Shaping a nanobody against a polyisoprenoid-binding protein

The surface our binder covers is a short stretch of helix and its neighbouring loops, a mixture of charged, polar and greasy side chains. It belongs to a polyisoprenoid-binding protein from Flavobacteriales. Every structure and binding outcome here is computed, and none is measured.

Target sequence: MLFFYQKLKIMNYMKFLTIAFFFLATIAFAQNEPSVPTWSADVSHSNLGFKVKHKAISYTVGDFRDFDLTVQTPNGESFENATIKMIIQTGSINTANESRDKHLCGPDFFDATPYPQITFTSKKIRLKEGNNYEVLGDLSMHGVTKELTLFMVHNGTVKTRRGNELAGLYFSTTFKRSDFNIGEEMPTTVVADEIELNAEIEIVKQ

Starting nanobody: DVQLVESGGGLVQPGGSLRLSCAASESISSFSLMAWYRQGPGEQRELVAVIFRDGFTEYADSVKGRFTISRDNAKNMVYLLMSNLRPEDTAVYYCNRSDKSPWGQGTQVTVSS

Predicted complex (target, then binder):
């Protein structure tokens, strides 16, 4: 009778040690996973701009006032092999003309009610020359998704006195509004088909 | 096809005013836009003004601040109020649905002293 109690105590102690070992191993594994450096846009120090050529009237220049940009840099020092995700609130469009901004959000252009967001998701980022990159990704706008290339310049990285790490990025591309069914009734002789995107984005390492 | 008939042209002195009218044969309320064009002697037809169904307007730089486009959907009418007219405004004026409909005969505007 006494020997059975001692064996049972030893078995329970071995089971407890096995559970404690698996728990310690899972903690050690989780602590050894490196976090991917992640950056977010500082919208207050950024401008997400566009312009369209008016062949008979003038240029229209605007920006989007509400957006998020997230960048992940697995290599830490280079934006090569980084990921970029941008989410733009279509209703934040600003051309310094309230009537035009309402019109651009309407059914004939962006149709912001059913399509409240424009998104870009990167697929591949290549270093080209110096601090110039090509960003291949998917632009989703007005219910249409198209692959395009953004040209990106890394203007520099600084560390502030408060210890924040900031980087400046410049993005540029052109796309056709007809590829996204935007303003289909508007003749291209009045409002050009080609849209220029230019963005000056300050990102902050999280 | 929509039939479009322009009227209200005439001879006017520099600095004068005219109001052009465009009568449509069917409802214009669902059209995305309506526009006025003009063609001077030996010139290509050019856009003058556009009005969208939501009321938004755009103008050629040469007429901005002098011309006003408007529409009356209940009457199927589009208007062009022209003020401070100049000799270079001399042309045949046409209305159209963004060049997708047949052109009417237009209405002649002549600005001379």
């Amino acid at each position: 009778m006494l020997f059975f109690y001692q064996k049972l105590k030893i078995m329970n102690y071995m089971k407890f040690l096995t559970i404690a070992f698996f728990f310690l191993a899972t903690i050690a594994f989780a602590q050894n996973e490196p976090s991917v450096p992640t950056w977010s846009a500082d919208v207050s120090h950024s401008n997400l701009g566009f312009k369209v050529k008016h062949k008979a009237i003038s240029y229209t220049v605007g920006d989007f006032r509400d957006f998020d940009l997230t960048v992940q840099t697995p290599n830490g020092e280079s934006f090569e092999n980084a990921t970029i995700k941008m989410i733009i609130q279509t209703g934040s469009i600003n051309t310094a003309n309230e009537s035009r901004d309402k019109h651009l959000c309407g059914p004939d252009f962006f149709d912001a009610t059913p399509y409240p967001q424009i998104t870009f998701t990167s697929k591949k980022i290549r270093l080209k020359e110096g601090n110039n990159y090509e960003v291949l990704g998917d632009l989703s706008m007005h219910g249409v998704t198209k692959e395009l290339t953004l040209f990106m310049v890394h203007n520099g990285t600084v560390k502030t006195r408060r210890g924040n790490e900031l980087a400046g990025l410049y993005f540029s591309t052109t796309f056709k509004r007809s590829d996204f069914n935007i303003g289909e009734e508007m003749p291209t002789t009045v409002v050009a088909d080609e849209i220029e995107l230019n963005a000056e984005i300050e990102i902050v390492k999280q | 096809d929509v039939q479009l008939v322009e009227s209200g042209g005439g001879l006017v002195q520099p600095g004068g005013s005219l109001r052009l009218s465009c009568a449509a044969s069917e409802s214009i309320s669902s059209f995305s836009l309506m526009a006025w064009y003009r063609q001077g002697p030996g010139e290509q037809r050019e856009l003058v003004a556009v009005i969208f169904r939501d009321g938004f307007t755009e103008y050629a730089d040469s007429v901005k601040g002098r011309f006003t486009i408007s529409r009356d959907n209940a009457k199927n009418m589009v208007y062009l109020l022209m003020s401070n007219l100049r000799p270079e405004d001399t042309a045949v004026y046409y209305c159209n649905r963004s060049d997708k409909s047949p052109w009417g005969q237009g209405t002649q505007v002549t600005v001379s002293s």

Numbering runs sequentially along each chain, with no antibody scheme. Each trial modifies the baseline, the best design so far, and is judged against it. Replacements are always in the binder.

Q: Would F to Y at position 56, with S to D at position 101, make a stronger or a weaker candidate?

A: Stronger, the prediction says, and both replacements enter the baseline. In CDR2, Y56 rests against target S99, R100 and H103 just as phenylalanine does, adding a hydroxyl that may suit these polar neighbours. Position 101, in CDR3, makes no lasting contact either way, and binder R97 loses its salt bridge to target E185. The contacts leave the gain unexplained.

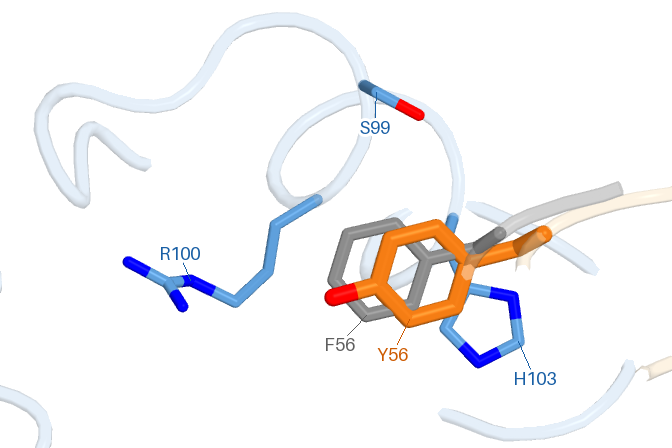
F to Y at position 56 beside target S99, R100 and H103, with the old side chain gray, the new one orange and target residues blue. Dashes in these pictures mark polar contacts in a single prediction; the text follows the consensus of the predictions, so the two can differ.

Q: Does S to L at position 32, with F to Y at position 52, disrupt association?

A: No, modelled association improves, and both are kept. In CDR1, serine hydrogen-bonds to target E185. Leucine gives up that bond but lies against D108, E185 and M186, and this broader coverage may help. In CDR2, Y52 retains phenylalanine's contacts with target H103, F109 and M186.

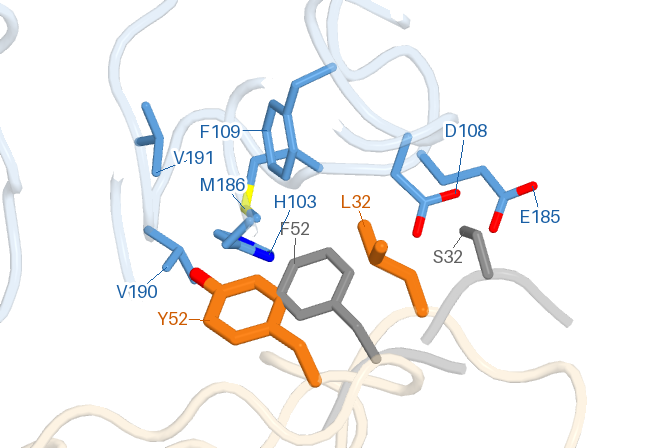
Position 32 S to L and position 52 F to Y, near target H103, D108, F109, E185 and M186.

Q: Is Y to N at position 56, with S to G at position 98, bad news for binding?

A: Yes, predicted binding suffers. The small asparagine loses tyrosine's hold on the target helix, while glycine in CDR3 only grazes target P187, where serine sits snugly. The binder shifts, and its Y52 and D54 let go of target H103.

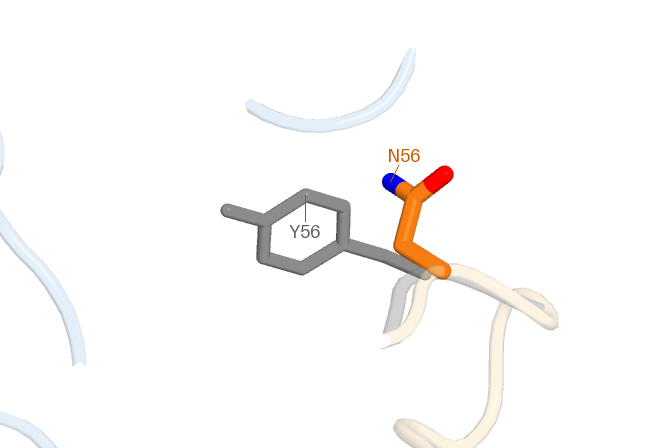
Y to N at position 56, with the old binder overlaid on the new pose.

Q: Is Y to I at position 56, with S to V at position 98, likely to make the binder stickier?

A: No, it is expected to be far less sticky. No reliable pose emerges, so we have no new contacts to read. Branched, greasy side chains may fit poorly where a flat ring meets the target helix and a small serine meets P187.

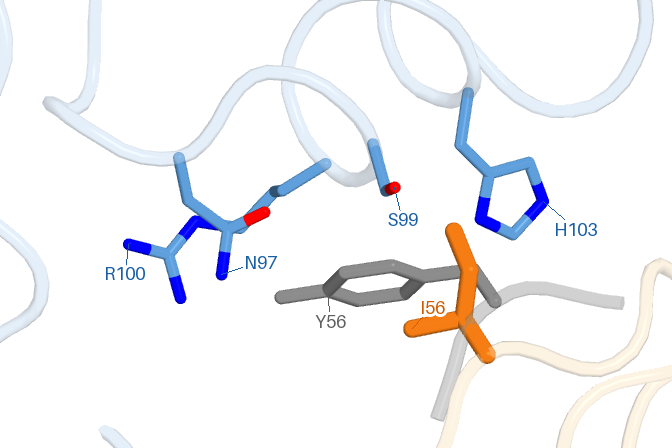
Y to I at position 56, with target N97, S99, R100 and H103.

Q: With D to Y at position 54, is binding tightened or loosened?

A: Greatly loosened, by the look of the model. This CDR2 aspartate hydrogen-bonds to target H103, which the bulky tyrosine merely brushes. The binder moves, gaining contacts with target P187 and T189 while its Y52 leaves H103. Since this replacement comes alone, we can infer that the small hydrogen-bond acceptor helps anchor the pose.

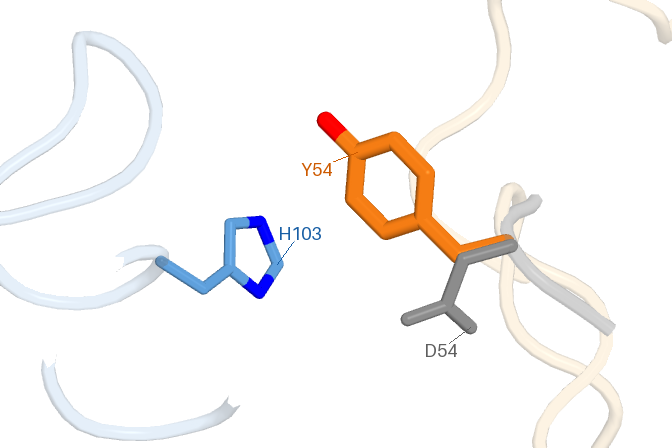
D to Y at position 54 beside target H103, with the old binder overlaid on the new pose.

Q: Would Y to F at position 52 make a stronger or a weaker candidate?

A: Neither; it is predicted to be about equivalent, and the baseline stays. Both rings lie against target H103, F109 and M186, so the hydroxyl seems dispensable. That points to L32 as the likelier source of the second trial's gain.

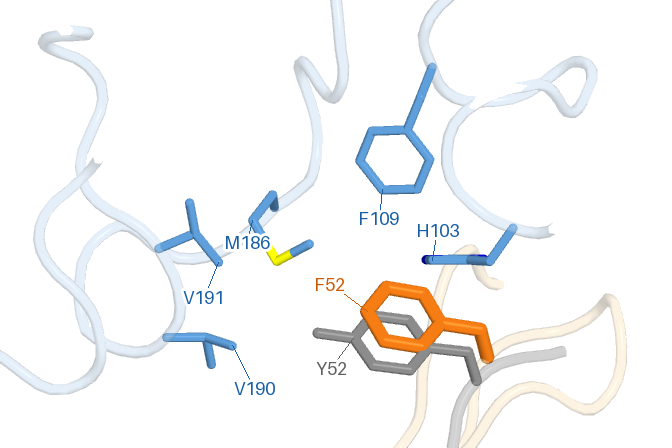
Y to F at position 52 among target H103, F109, M186, V190 and V191.

Q: Does L to E at position 33, with Y to F at position 56, disrupt association?

A: Yes, computed association weakens. In CDR1, leucine nestles against target M186, whereas glutamate only skims E185 and P187. A negative charge plausibly suits neither greasy M186 nor acidic E185. F56 keeps tyrosine's contacts, though its missing hydroxyl could also matter.

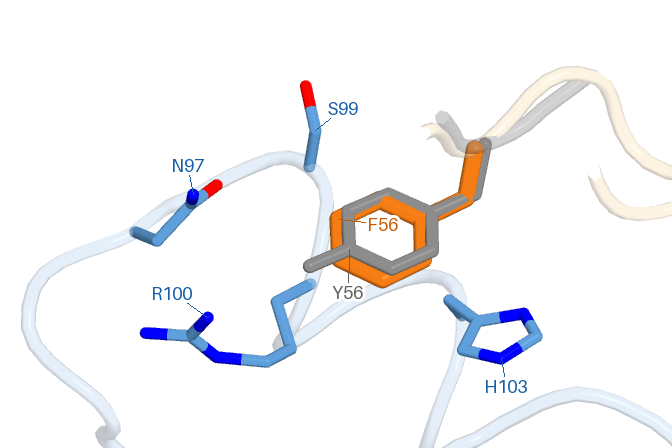
Y to F at position 56, with target N97, S99, R100 and H103.

Q: Is Y to K at position 52, with D to S at position 99, bad news?

A: Yes, predicted binding suffers badly, and no trustworthy pose remains. Lysine puts a flexible, charged chain where a ring meets target H103, F109 and M186. Binder D99, in CDR3, hardly reaches target T189, so the lost ring is the more natural suspect, though the pair cannot be separated.

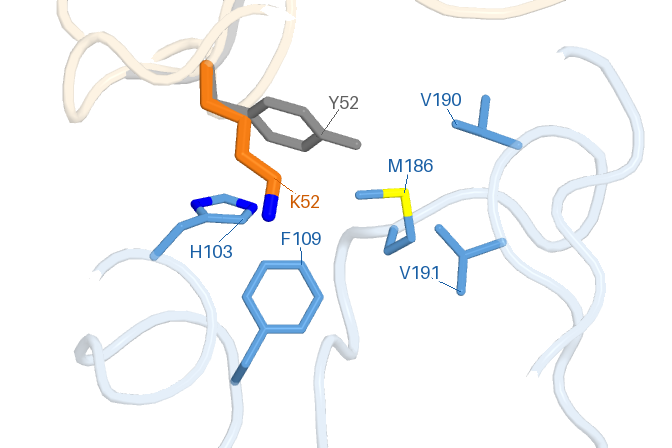
Y to K at position 52 near target H103, F109 and M186, with the variant overlaid on the earlier pose.

Q: Is Y to W at position 59 likely to make the binder stickier?

A: No, expected stickiness is about unchanged, and we keep tyrosine. This CDR2 residue grazes target I57, and tryptophan grazes K55 instead. A larger ring apparently adds little at the fringe.

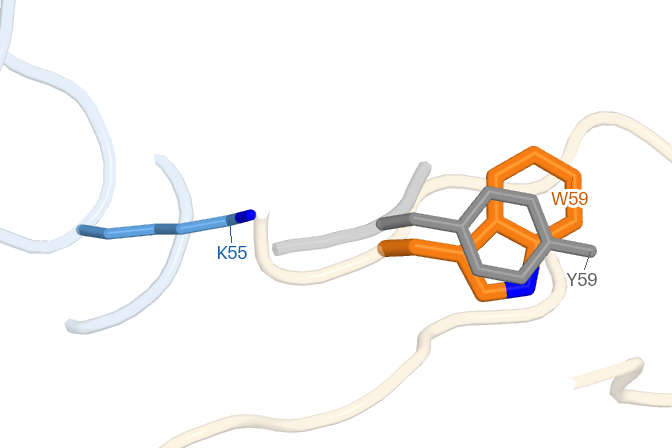
Y to W at position 59 beside target K55.

Q: With Y to F at position 52 and D to E at position 99, is binding tightened or loosened?

A: Loosened, in the model. F52 keeps target H103 and M186 but loses F109, and E99 lacks even aspartate's faint contact with target T189. Because F52 alone is neutral, suspicion falls on the longer acid or the combination.

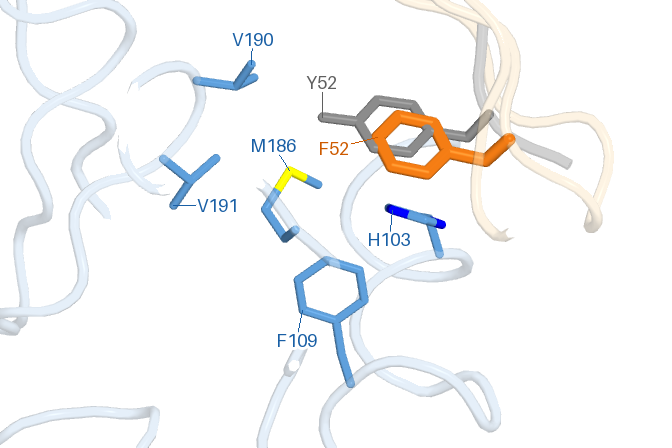
Y to F at position 52, with target H103, F109, M186, V190 and V191.

Q: Would Y to N at position 56, with E to V at position 58, make a stronger or a weaker candidate?

A: Much weaker, the prediction says. Asparagine again loses the helix, and valine trades a CDR2 salt bridge with target R100 for contact with I57. The binder shifts, releasing target H103 from its Y52 and D54. Both N56 variants do this, suggesting that the ring helps hold CDR2 in place.

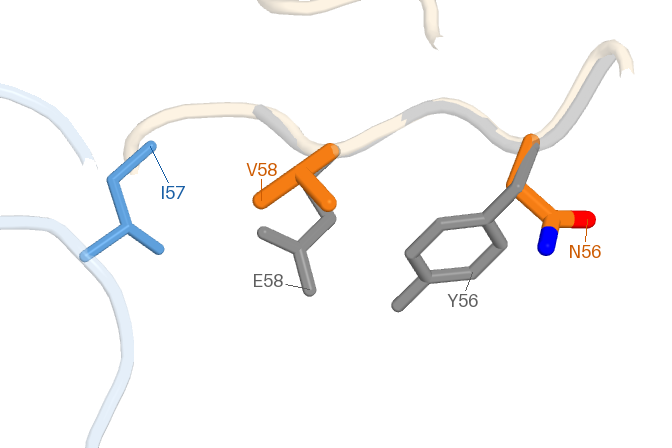
Position 56 Y to N and position 58 E to V near target I57, with the old binder overlaid on the new pose.

Q: Does V to Y at position 50, with D to L at position 99, disrupt association?

A: Yes, severely in the model. Valine in CDR2 has no stable contact, whereas tyrosine hydrogen-bonds to target H54 and leans on K55. L99, like aspartate, scarcely meets target T189. Meanwhile binder L33 loses target M186, so the new contacts may come at the expense of a more useful one.

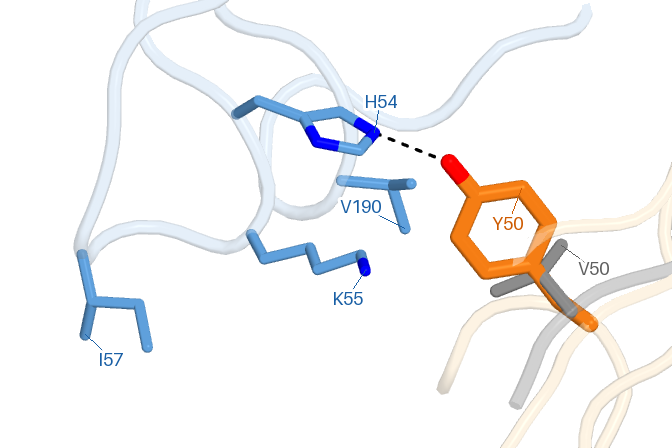
V to Y at position 50 among target H54, K55, I57 and V190.

Q: Is Y to W at position 56, with Y to R at position 59, bad news?

A: Yes, predicted binding falls. Tryptophan keeps tyrosine's helix contacts and adds target N97, while arginine, like tyrosine, only brushes target I57. The contacts do not explain the decline.

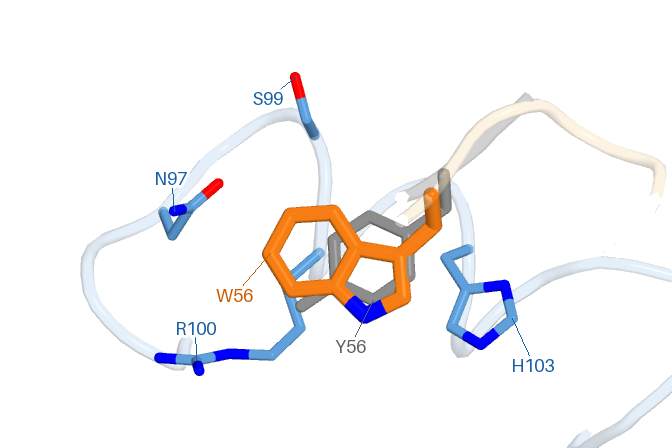
Y to W at position 56, with target N97, S99, R100 and H103.

Q: Is L to P at position 32 likely to make the binder stickier?

A: Yes, it is expected to be stickier, and proline joins the baseline. It gives up leucine's contact with target D108 but keeps E185 and M186. Binder L33 now also reaches target P187 and V190, and binder V50 meets V190. Proline restricts the backbone, perhaps settling CDR1 against this greasy loop.

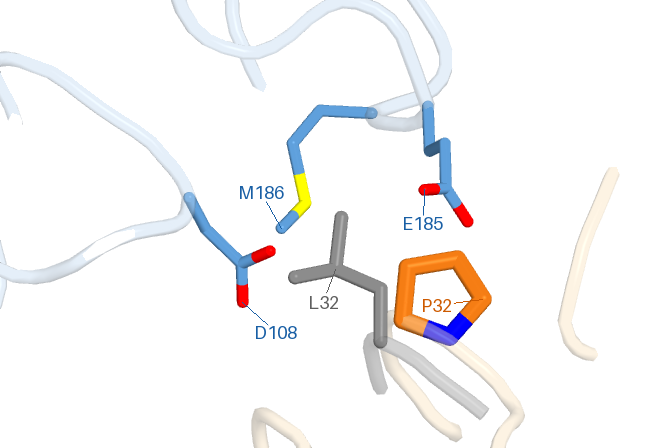
L to P at position 32, with target D108, E185 and M186.

Q: With L to F at position 33 and D to G at position 54, is binding tightened or loosened?

A: Loosened, by the look of the prediction. Phenylalanine keeps leucine's contacts with target M186, P187 and V190. Glycine, however, loses the hydrogen bond to target H103 and just skims S99, and binder R53 loses a salt bridge to target E185. The missing aspartate is a plausible cause, though F33 may contribute.

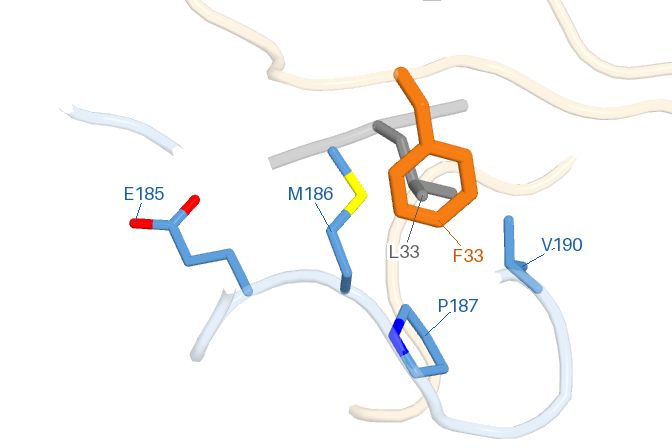
L to F at position 33, with target E185, M186, P187 and V190.

The best design is therefore the fourteenth trial's, carrying P32, Y52, Y56 and D101. It is predicted to bind far better than the starting nanobody, with moderate confidence in its interface.

Final sequence: DVQLVESGGGLVQPGGSLRLSCAASESISSFPLMAWYRQGPGEQRELVAVIYRDGYTEYADSVKGRFTISRDNAKNMVYLLMSNLRPEDTAVYYCNRSDKDPWGQGTQVTVSS

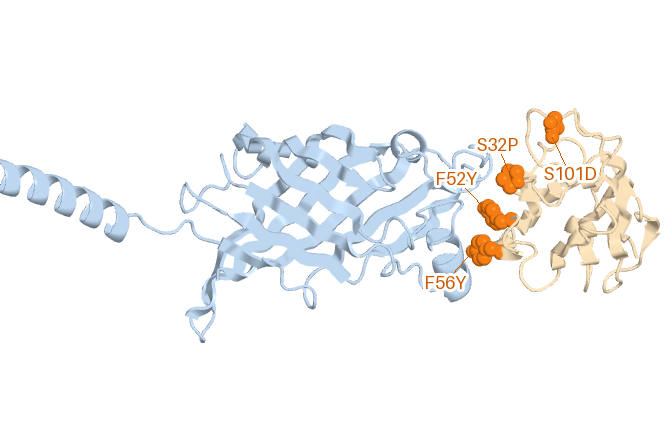
The final complex, with the target pale blue, the binder pale orange and side chains that differ from the start as orange spheres.

So what does this target want? At its helix, the predictions favor a small hydrogen-bond acceptor at binder position 54 for H103, and an aromatic ring, tyrosine in the best design, at 56 across S99, R100 and H103. Another ring at 52, tyrosine or phenylalanine, spans target H103 and M186, while binder R53 pairs with target D108 and E185. Along the target loop from E185 to V190, they favor proline at binder position 32 and a hydrophobic side chain at 33, supported by binder V50 and framework L47.

They disfavor losing the aspartate at binder position 54. On the less certain evidence of paired replacements, they also discourage removing the rings at 52 or 56, placing an acid at 33, enlarging 50, or disturbing S98 and D99 in CDR3.